User: The target is methylated-DNA--[protein]-cysteine S-methyltransferase, a DNA repair protein from Syntrophomonadaceae. Where does my 64-residue minibinder sit on it?

Target: MNWYFFYTPWGWAALHADERTVAHSALPTPSPLKLLTLVTQTGAKIRFVSIDDHFHPLVNSFRAYFQGEIIHDWHVNLSLQGLPPFSQQVLQYVYSIPYGETSTYGEVAAAVGSPRAARAVGQVLSRNPIPIIIPCHRILAKNGLGGFTAPQGIEMKKRLLQMEQNRLHKTSLSIV

Starting binder: MKELKEKFEGLKKEFEKVSEVIPEYKEIYKAFLNIDPNPGDLEAFLEALQEELEELYKEYLENQ

The two are predicted to dock like this:
């Protein structure tokens, strides 16, 4: 697996992946130093992918998401084997939540068979290794947005949710 | 290409200098060394990185 670095409308992003499997993603940042900080732990090679490169389907889908495109299926396996079984169950369930839809920490906890574990779900999602592809931004607190682990924190979560809603609204209008 | 390699090698020297005076950037410099200098958005990335390193060094000098 390599780290693939690429530019998006939201800044520099990265994926730690191969052709079939993704292990990590980095949310977009305008700062090359912050992006490099995220990869210091792996020692993996870093390769750059340009916008004109059509041979990186996952990179192209990730970039298209930040361009406002609806991504229905990432067509990848998630590398989660190093995580506790509960964490894997939570992340796999959240991976299934469709574009523009939301759930709550309590609903996720119930769905994975542990209905009283909403706080533990939050801890799992705060350490989500593959944000966006595993859409932890779609999981809300009962009375608000909840948290989000990103350089911009809750403001990034709000921006992601607004982008998805705006796209769905625009798509509905265009079909008519 | 040769110009991109030259820019990468020049920035490598600048990054090494910063990492020697601000030790917390040593590990980040090691990550930078893992970049395979291939075609793509690397030139724009290096230009943005150079600006960040210049600001870090300026802040270091101001705090001496």
């Amino acid at each position: 697996m390599n780290w693939y670095f690429f530019y998006t409308p939201w800044g520099w992003a990265a994926l730690h992946a191969d052709e079939r499997t993704v292990a990590h993603s980095a949310l977009p940042t305008p700062s090359p130093l912050k992006l490099l900080t995220l990869v210091t732990q792996t020692g993996a090679k870093i390769r750059f992918v340009s916008i004109d490169d059509h041979f990186h389907p996952l990179v192209n889908s990730f970039r298209a998401y930040f361009q406002g495109e609806i991504i229905h299926d990432w067509h990848v396996n998630l590398s989660l084997q190093g995580l506790p079984p509960f964490s894997q169950q939570v992340l796999q369930y959240v991976y299934s939540i469709p574009y523009g839809e939301t759930s709550t920490y309590g609903e996720v906890a119930a769905a994975v068979g542990s209905p009283r574990a909403a706080r533990a779900v939050g801890q799992v999602l705060s350490r989500n290794p593959i944000p966006i592809i595993i859409p932890c931004h779609r999981i809300l607190a009962k009375n608000g947005l909840g948290g989000f682990t990103a350089p911009q924190g809750i403001e990034m979560k709000k921006r992601l949710l607004q982008m998805e809603q705006n796209r769905l609204h625009k798509t509905s209008l265009s079909i008519v | 290409m040769k110009e991109l390699k030259e820019k990468f090698e020049g920035l490598k020297k600048e990054f090494e200098k910063v990492s020697e005076v601000i030790p917390e950037y040593k590990e980040i410099y090691k990550a930078f060394l893992n970049i395979d200098p291939n075609p793509g958005d690397l030139e724009a990335f290096l230009e943005a990185l150079q600006e960040e390193l210049e600001e870090l060094y300026k802040e270091y000098l101001e705090n001496q």

Advisor: It covers a largely hydrophobic patch formed by the target's helical P32, L33 and L36 and strand residues W12, I46 and F48. All structures and outcomes here are computed predictions, untested by experiment.

User: What do A31S in binder helix 2 and F45L in helix 3 do?

Advisor: Predicted binding is much weaker. S31 hydrogen-bonds to target T40, but L45 loses the phenylalanine's contacts with target F5 and L36. Binder N34 also loses its backbone hydrogen bond to target I46. Either edit could contribute.

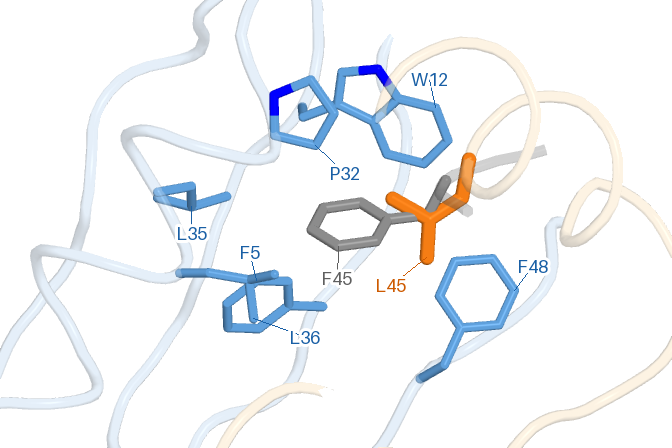
F45L near target F5, W12, L36 and F48, with the old side chain gray, the new orange and target residues blue. Here and below, any dashes link polar atoms that lie close in one sampled model; a bond that most other predictions lack is treated as absent in the text.

User: And A44M, in helix 3?

Advisor: Predicted binding is about the same, so the starting design remains the parent, the best so far. Methionine keeps alanine's contact with target W12 and adds Y7, to no evident benefit.

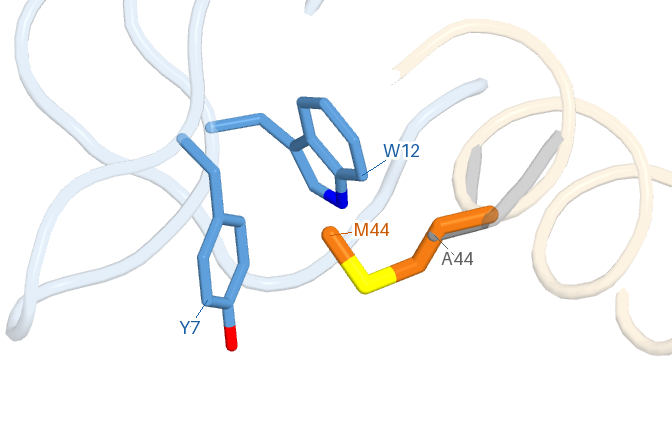
A44M beside target Y7 and W12.

User: What about F45M?

Advisor: This candidate is expected to be a much weaker binder. It has no reliable placement, suggesting that flexible methionine cannot replace the ring nestled among target F5, W12, P32, L36 and F48.

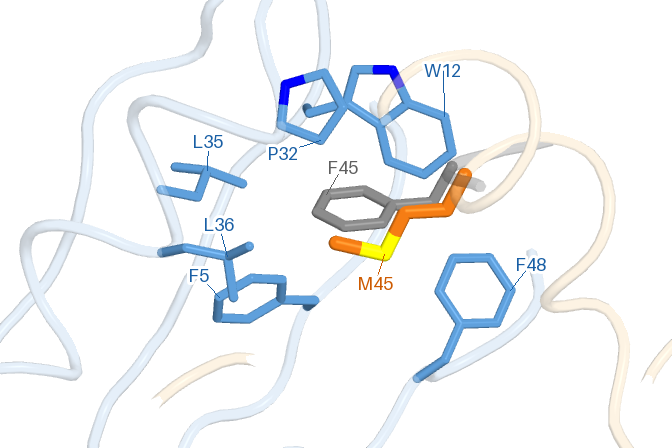
F45M among target F5, W12, P32, L36 and F48.

User: Suppose A44M comes with A48Q, also in helix 3?

Advisor: Predicted binding is essentially unchanged, and the parent stays. M44 again reaches target Y7, while Q48 keeps alanine's contact with target P32 and hydrogen-bonds to W12. Extra contacts need not help.

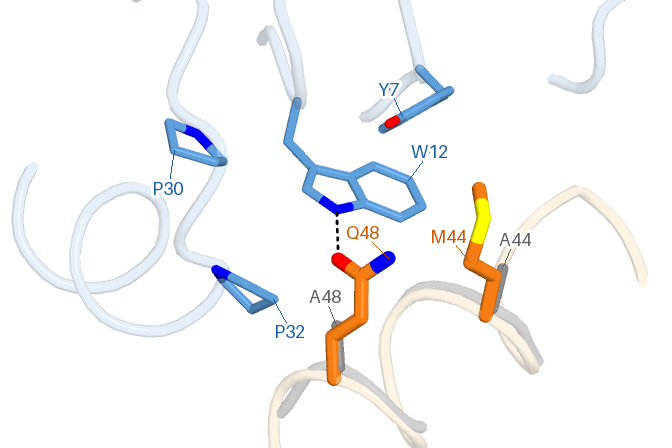
A48Q and A44M near target Y7, W12 and P32.

User: And A44M with the loop edit N38D?

Advisor: The pair is computed to be unfavorable. N38's hydrogen bond to the target F48 backbone disappears, and D38 only grazes target R47. Since A44M alone is neutral, N38D is the likely cause, perhaps because aspartate lacks the amide's hydrogen-bond donor.

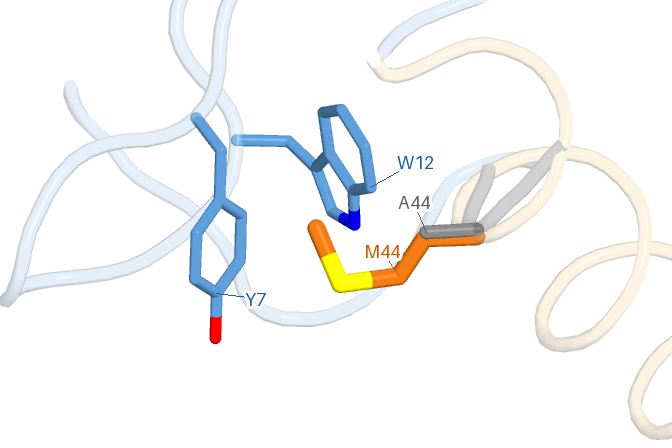
A44M next to target Y7 and W12.

User: How do F45V and E52L fare in helix 3?

Advisor: Predicted binding is far weaker, with no dependable bound arrangement. The edits remove both the aromatic ring and glutamate's hydrogen bonds to target S31 and the L33 backbone, and either loss could matter.

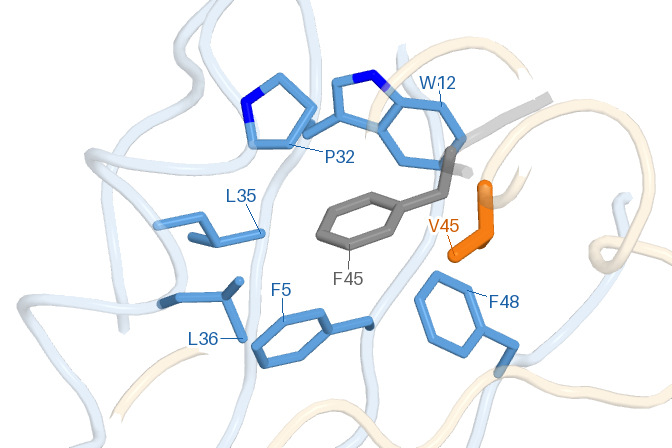
F45V overlaid on the parent's pose, near target F5, W12 and F48.

User: What about I28T in helix 2 with D41E in helix 3?

Advisor: This candidate is expected to be a stronger binder and becomes the parent. T28 gives up target T40 but keeps L36 and T37, now hydrogen-bonding to the latter. The longer E41 retains target W12, adds S50 and hydrogen-bonds to the Y7 backbone. Either new polar contact may help.

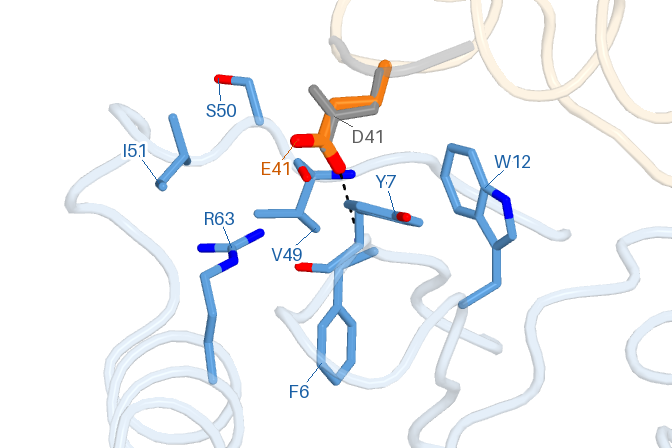
D41E near target Y7, W12 and S50.

User: What does A44M do on this parent?

Advisor: Predicted binding stays level, so the edit is not kept. Methionine again adds target Y7 to the existing W12 contact.

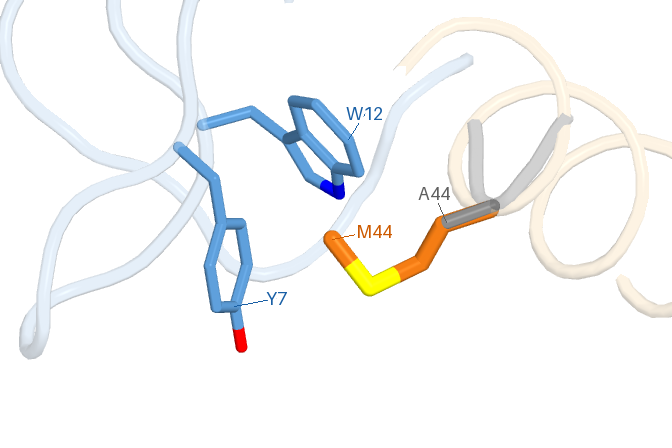
A44M with target Y7 and W12.

User: And the loop edits I35L and D36V?

Advisor: Together they are computed to be unfavorable. L35 still touches target I46 and F48. V36 keeps the backbone hydrogen bond to target I46 but trades a salt bridge with R47 for packing against K45 and R47. The lost charge or leucine's different shape could be responsible.

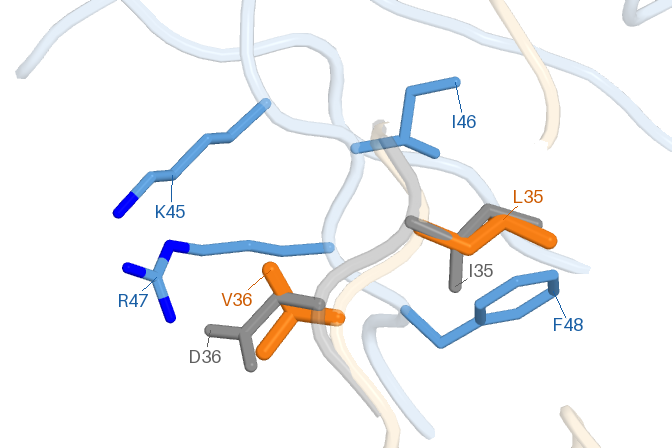
D36V and I35L along target K45, I46, R47 and F48.

User: How about F15L in helix 1 with E52K?

Advisor: A much weaker binder is expected. L15 loses phenylalanine's hold on target L33. K52 still touches that residue but lacks glutamate's hydrogen bonds to its backbone and to target S31, plausibly because lysine's side chain cannot accept them.

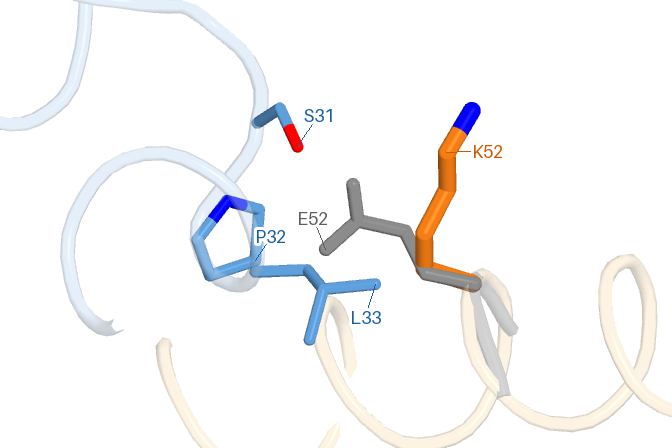
E52K beside target S31, P32 and L33.

User: What happens with A31Y?

Advisor: It is computed to be strongly unfavorable. Where this parent's alanine only brushes the target, tyrosine lies against V39, T40, G43, A44 and I46 and hydrogen-bonds to the target A44 backbone. However, binder N34 loses its backbone bond to target I46, and binder I35 leaves target F48. The bulky ring may pry that segment away.

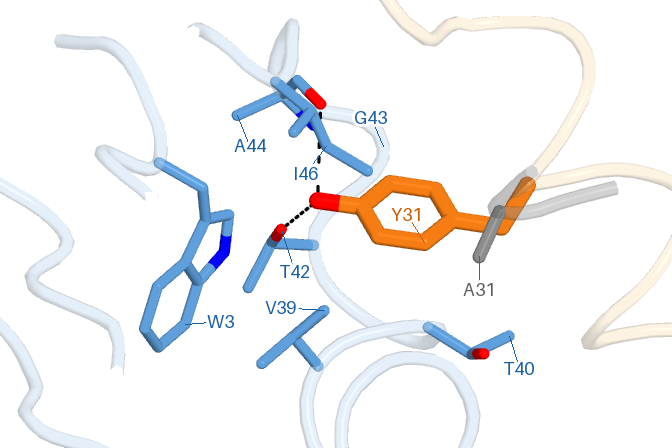
A31Y among target V39, T40, G43, A44 and I46.

User: And G40H, in the loop, with A44Y?

Advisor: Predicted binding is weaker. H40 rests against target S50, which glycine hardly reaches, and Y44 contacts target W12 as alanine does. The salt bridge from binder D36 to target R47 is lost, though neither edit can be singled out.

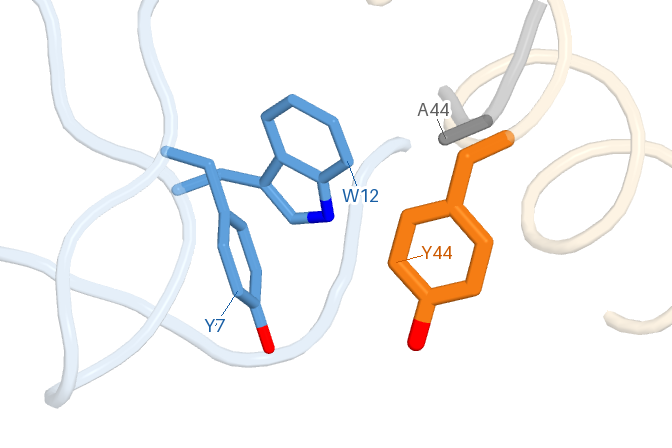
A44Y near target Y7 and W12.

User: What about E27N and F32G in helix 2?

Advisor: This candidate is expected to be a far weaker binder and cannot be placed with confidence. In the parent, E27 makes no lasting target contact, while F32 meets target L36. Glycine removes that side chain and may also destabilize the helix.

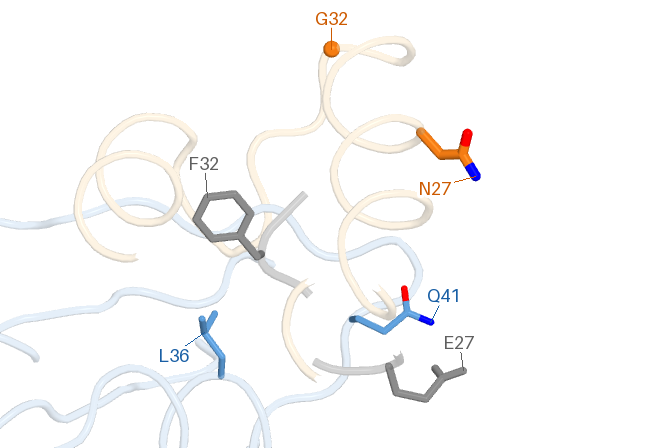
F32G and E27N overlaid on the parent's pose, with target L36 and Q41.

User: What does E52L do alone?

Advisor: Predicted binding is much weaker. Leucine touches target P32 but forfeits the hydrogen bonds to S31 and the L33 backbone. The start of this target helix appears to need an acceptor, which fits the lysine candidate too.

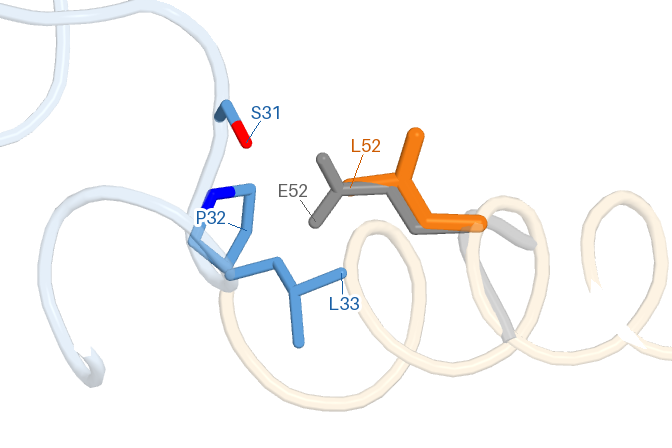
E52L near target S31, P32 and L33.

User: And L11V, in helix 1?

Advisor: It is computed to be favorable and joins the parent. Neither leucine nor valine steadily touches the target, although binder F15 gains contact with target L36. A shift in internal packing is possible, but the contacts do not settle the cause.

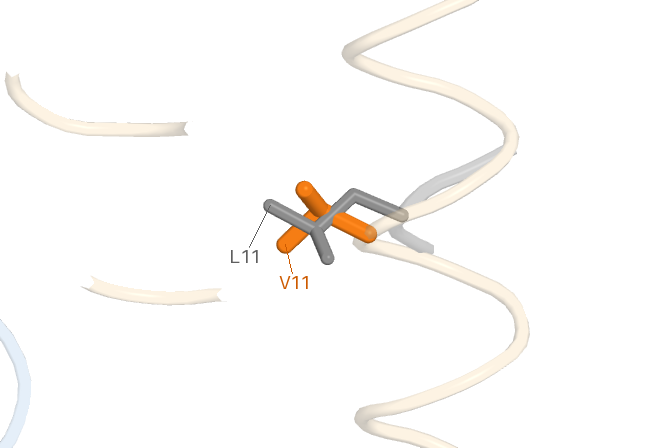
L11V, with no target residue close enough to draw.

User: How about A31V with D36V?

Advisor: Predicted binding is stronger, and both edits carry forward. Binder position 31 moves from target T40 to V39 and Q41. V36 loses the salt bridge to target R47 but touches K45 and keeps its backbone bond to I46. Binder N34 gains packing against target I46, while binder T28 loses its hydrogen bond to target T37. V31 may fill space without tyrosine's crowding, but neither edit is tested alone.

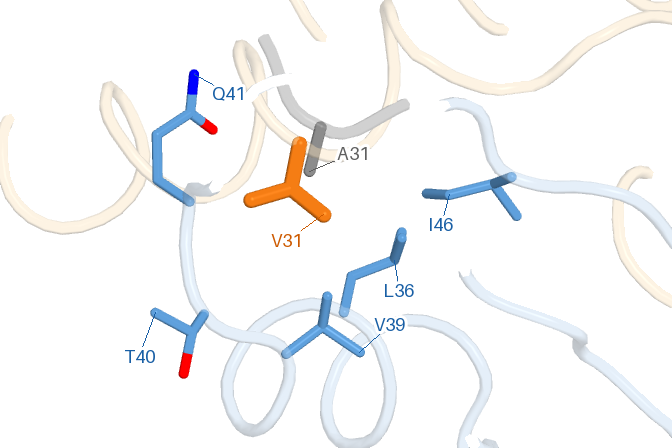
A31V near target V39, T40 and Q41.

User: What about E41D with F45L?

Advisor: The pair is computed to be highly unfavorable. The binder shifts, D41 hydrogen-bonds to the backbone of target I51 instead of Y7, and L45 loses target L36 and F48. Binder V31 also leaves target V39 and Q41. This fits a need for the ring, though E41D may contribute.

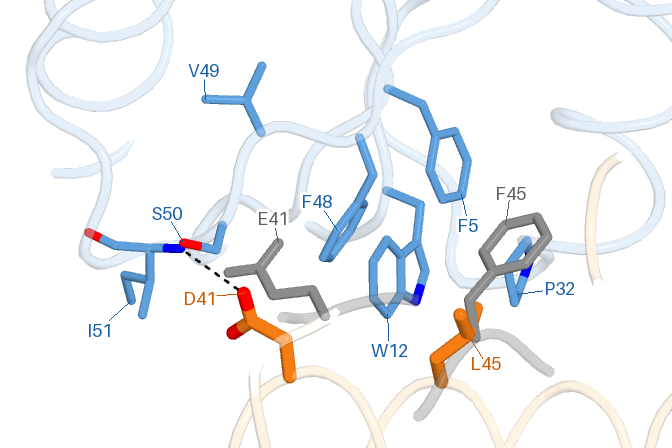
E41D and F45L near target F5, W12, F48 and I51.

User: Which design is best overall?

Advisor: The one carrying L11V, I28T, A31V, D36V and D41E. Its predicted binding is much stronger than the starting design's, and its interface is modelled confidently.

Final binder: MKELKEKFEGVKKEFEKVSEVIPEYKETYKVFLNIVPNPGELEAFLEALQEELEELYKEYLENQ

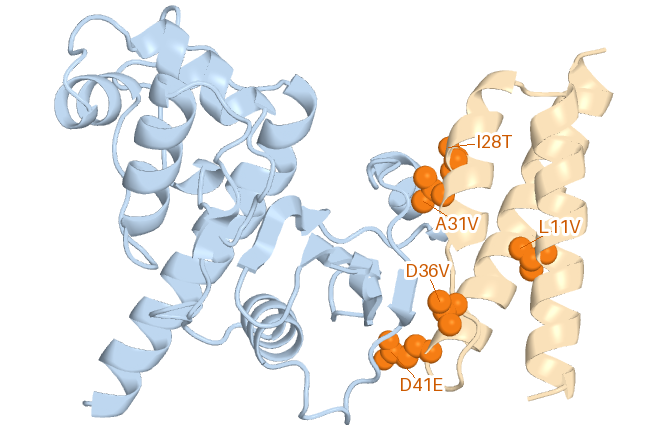
The final complex, with the target pale blue, the binder pale orange and side chains that differ from the start as orange spheres.

User: What does this target want from a binder?

Advisor: The predictions favor aromatic F45 in the hollow around target W12 and F48, and a hydrogen-bond acceptor, E52, beside target S31 and L33. Around them, hydrophobic binder residues F15, F32 and L49 cover the target's L33 and L36 patch. Binder positions 34 and 36 pair through their backbones with target I46, and binder N38 bonds to the target F48 backbone. The salt bridge to target R47 appears dispensable.

On the binder, they also favor V11, T28 together with E41, and V31 together with V36. Enlarging position 44 brings no predicted gain. They argue against nonaromatic replacements at 45, leucine or lysine at 52, a bulky ring at 31, and probably aspartate at 38 or glycine at 32.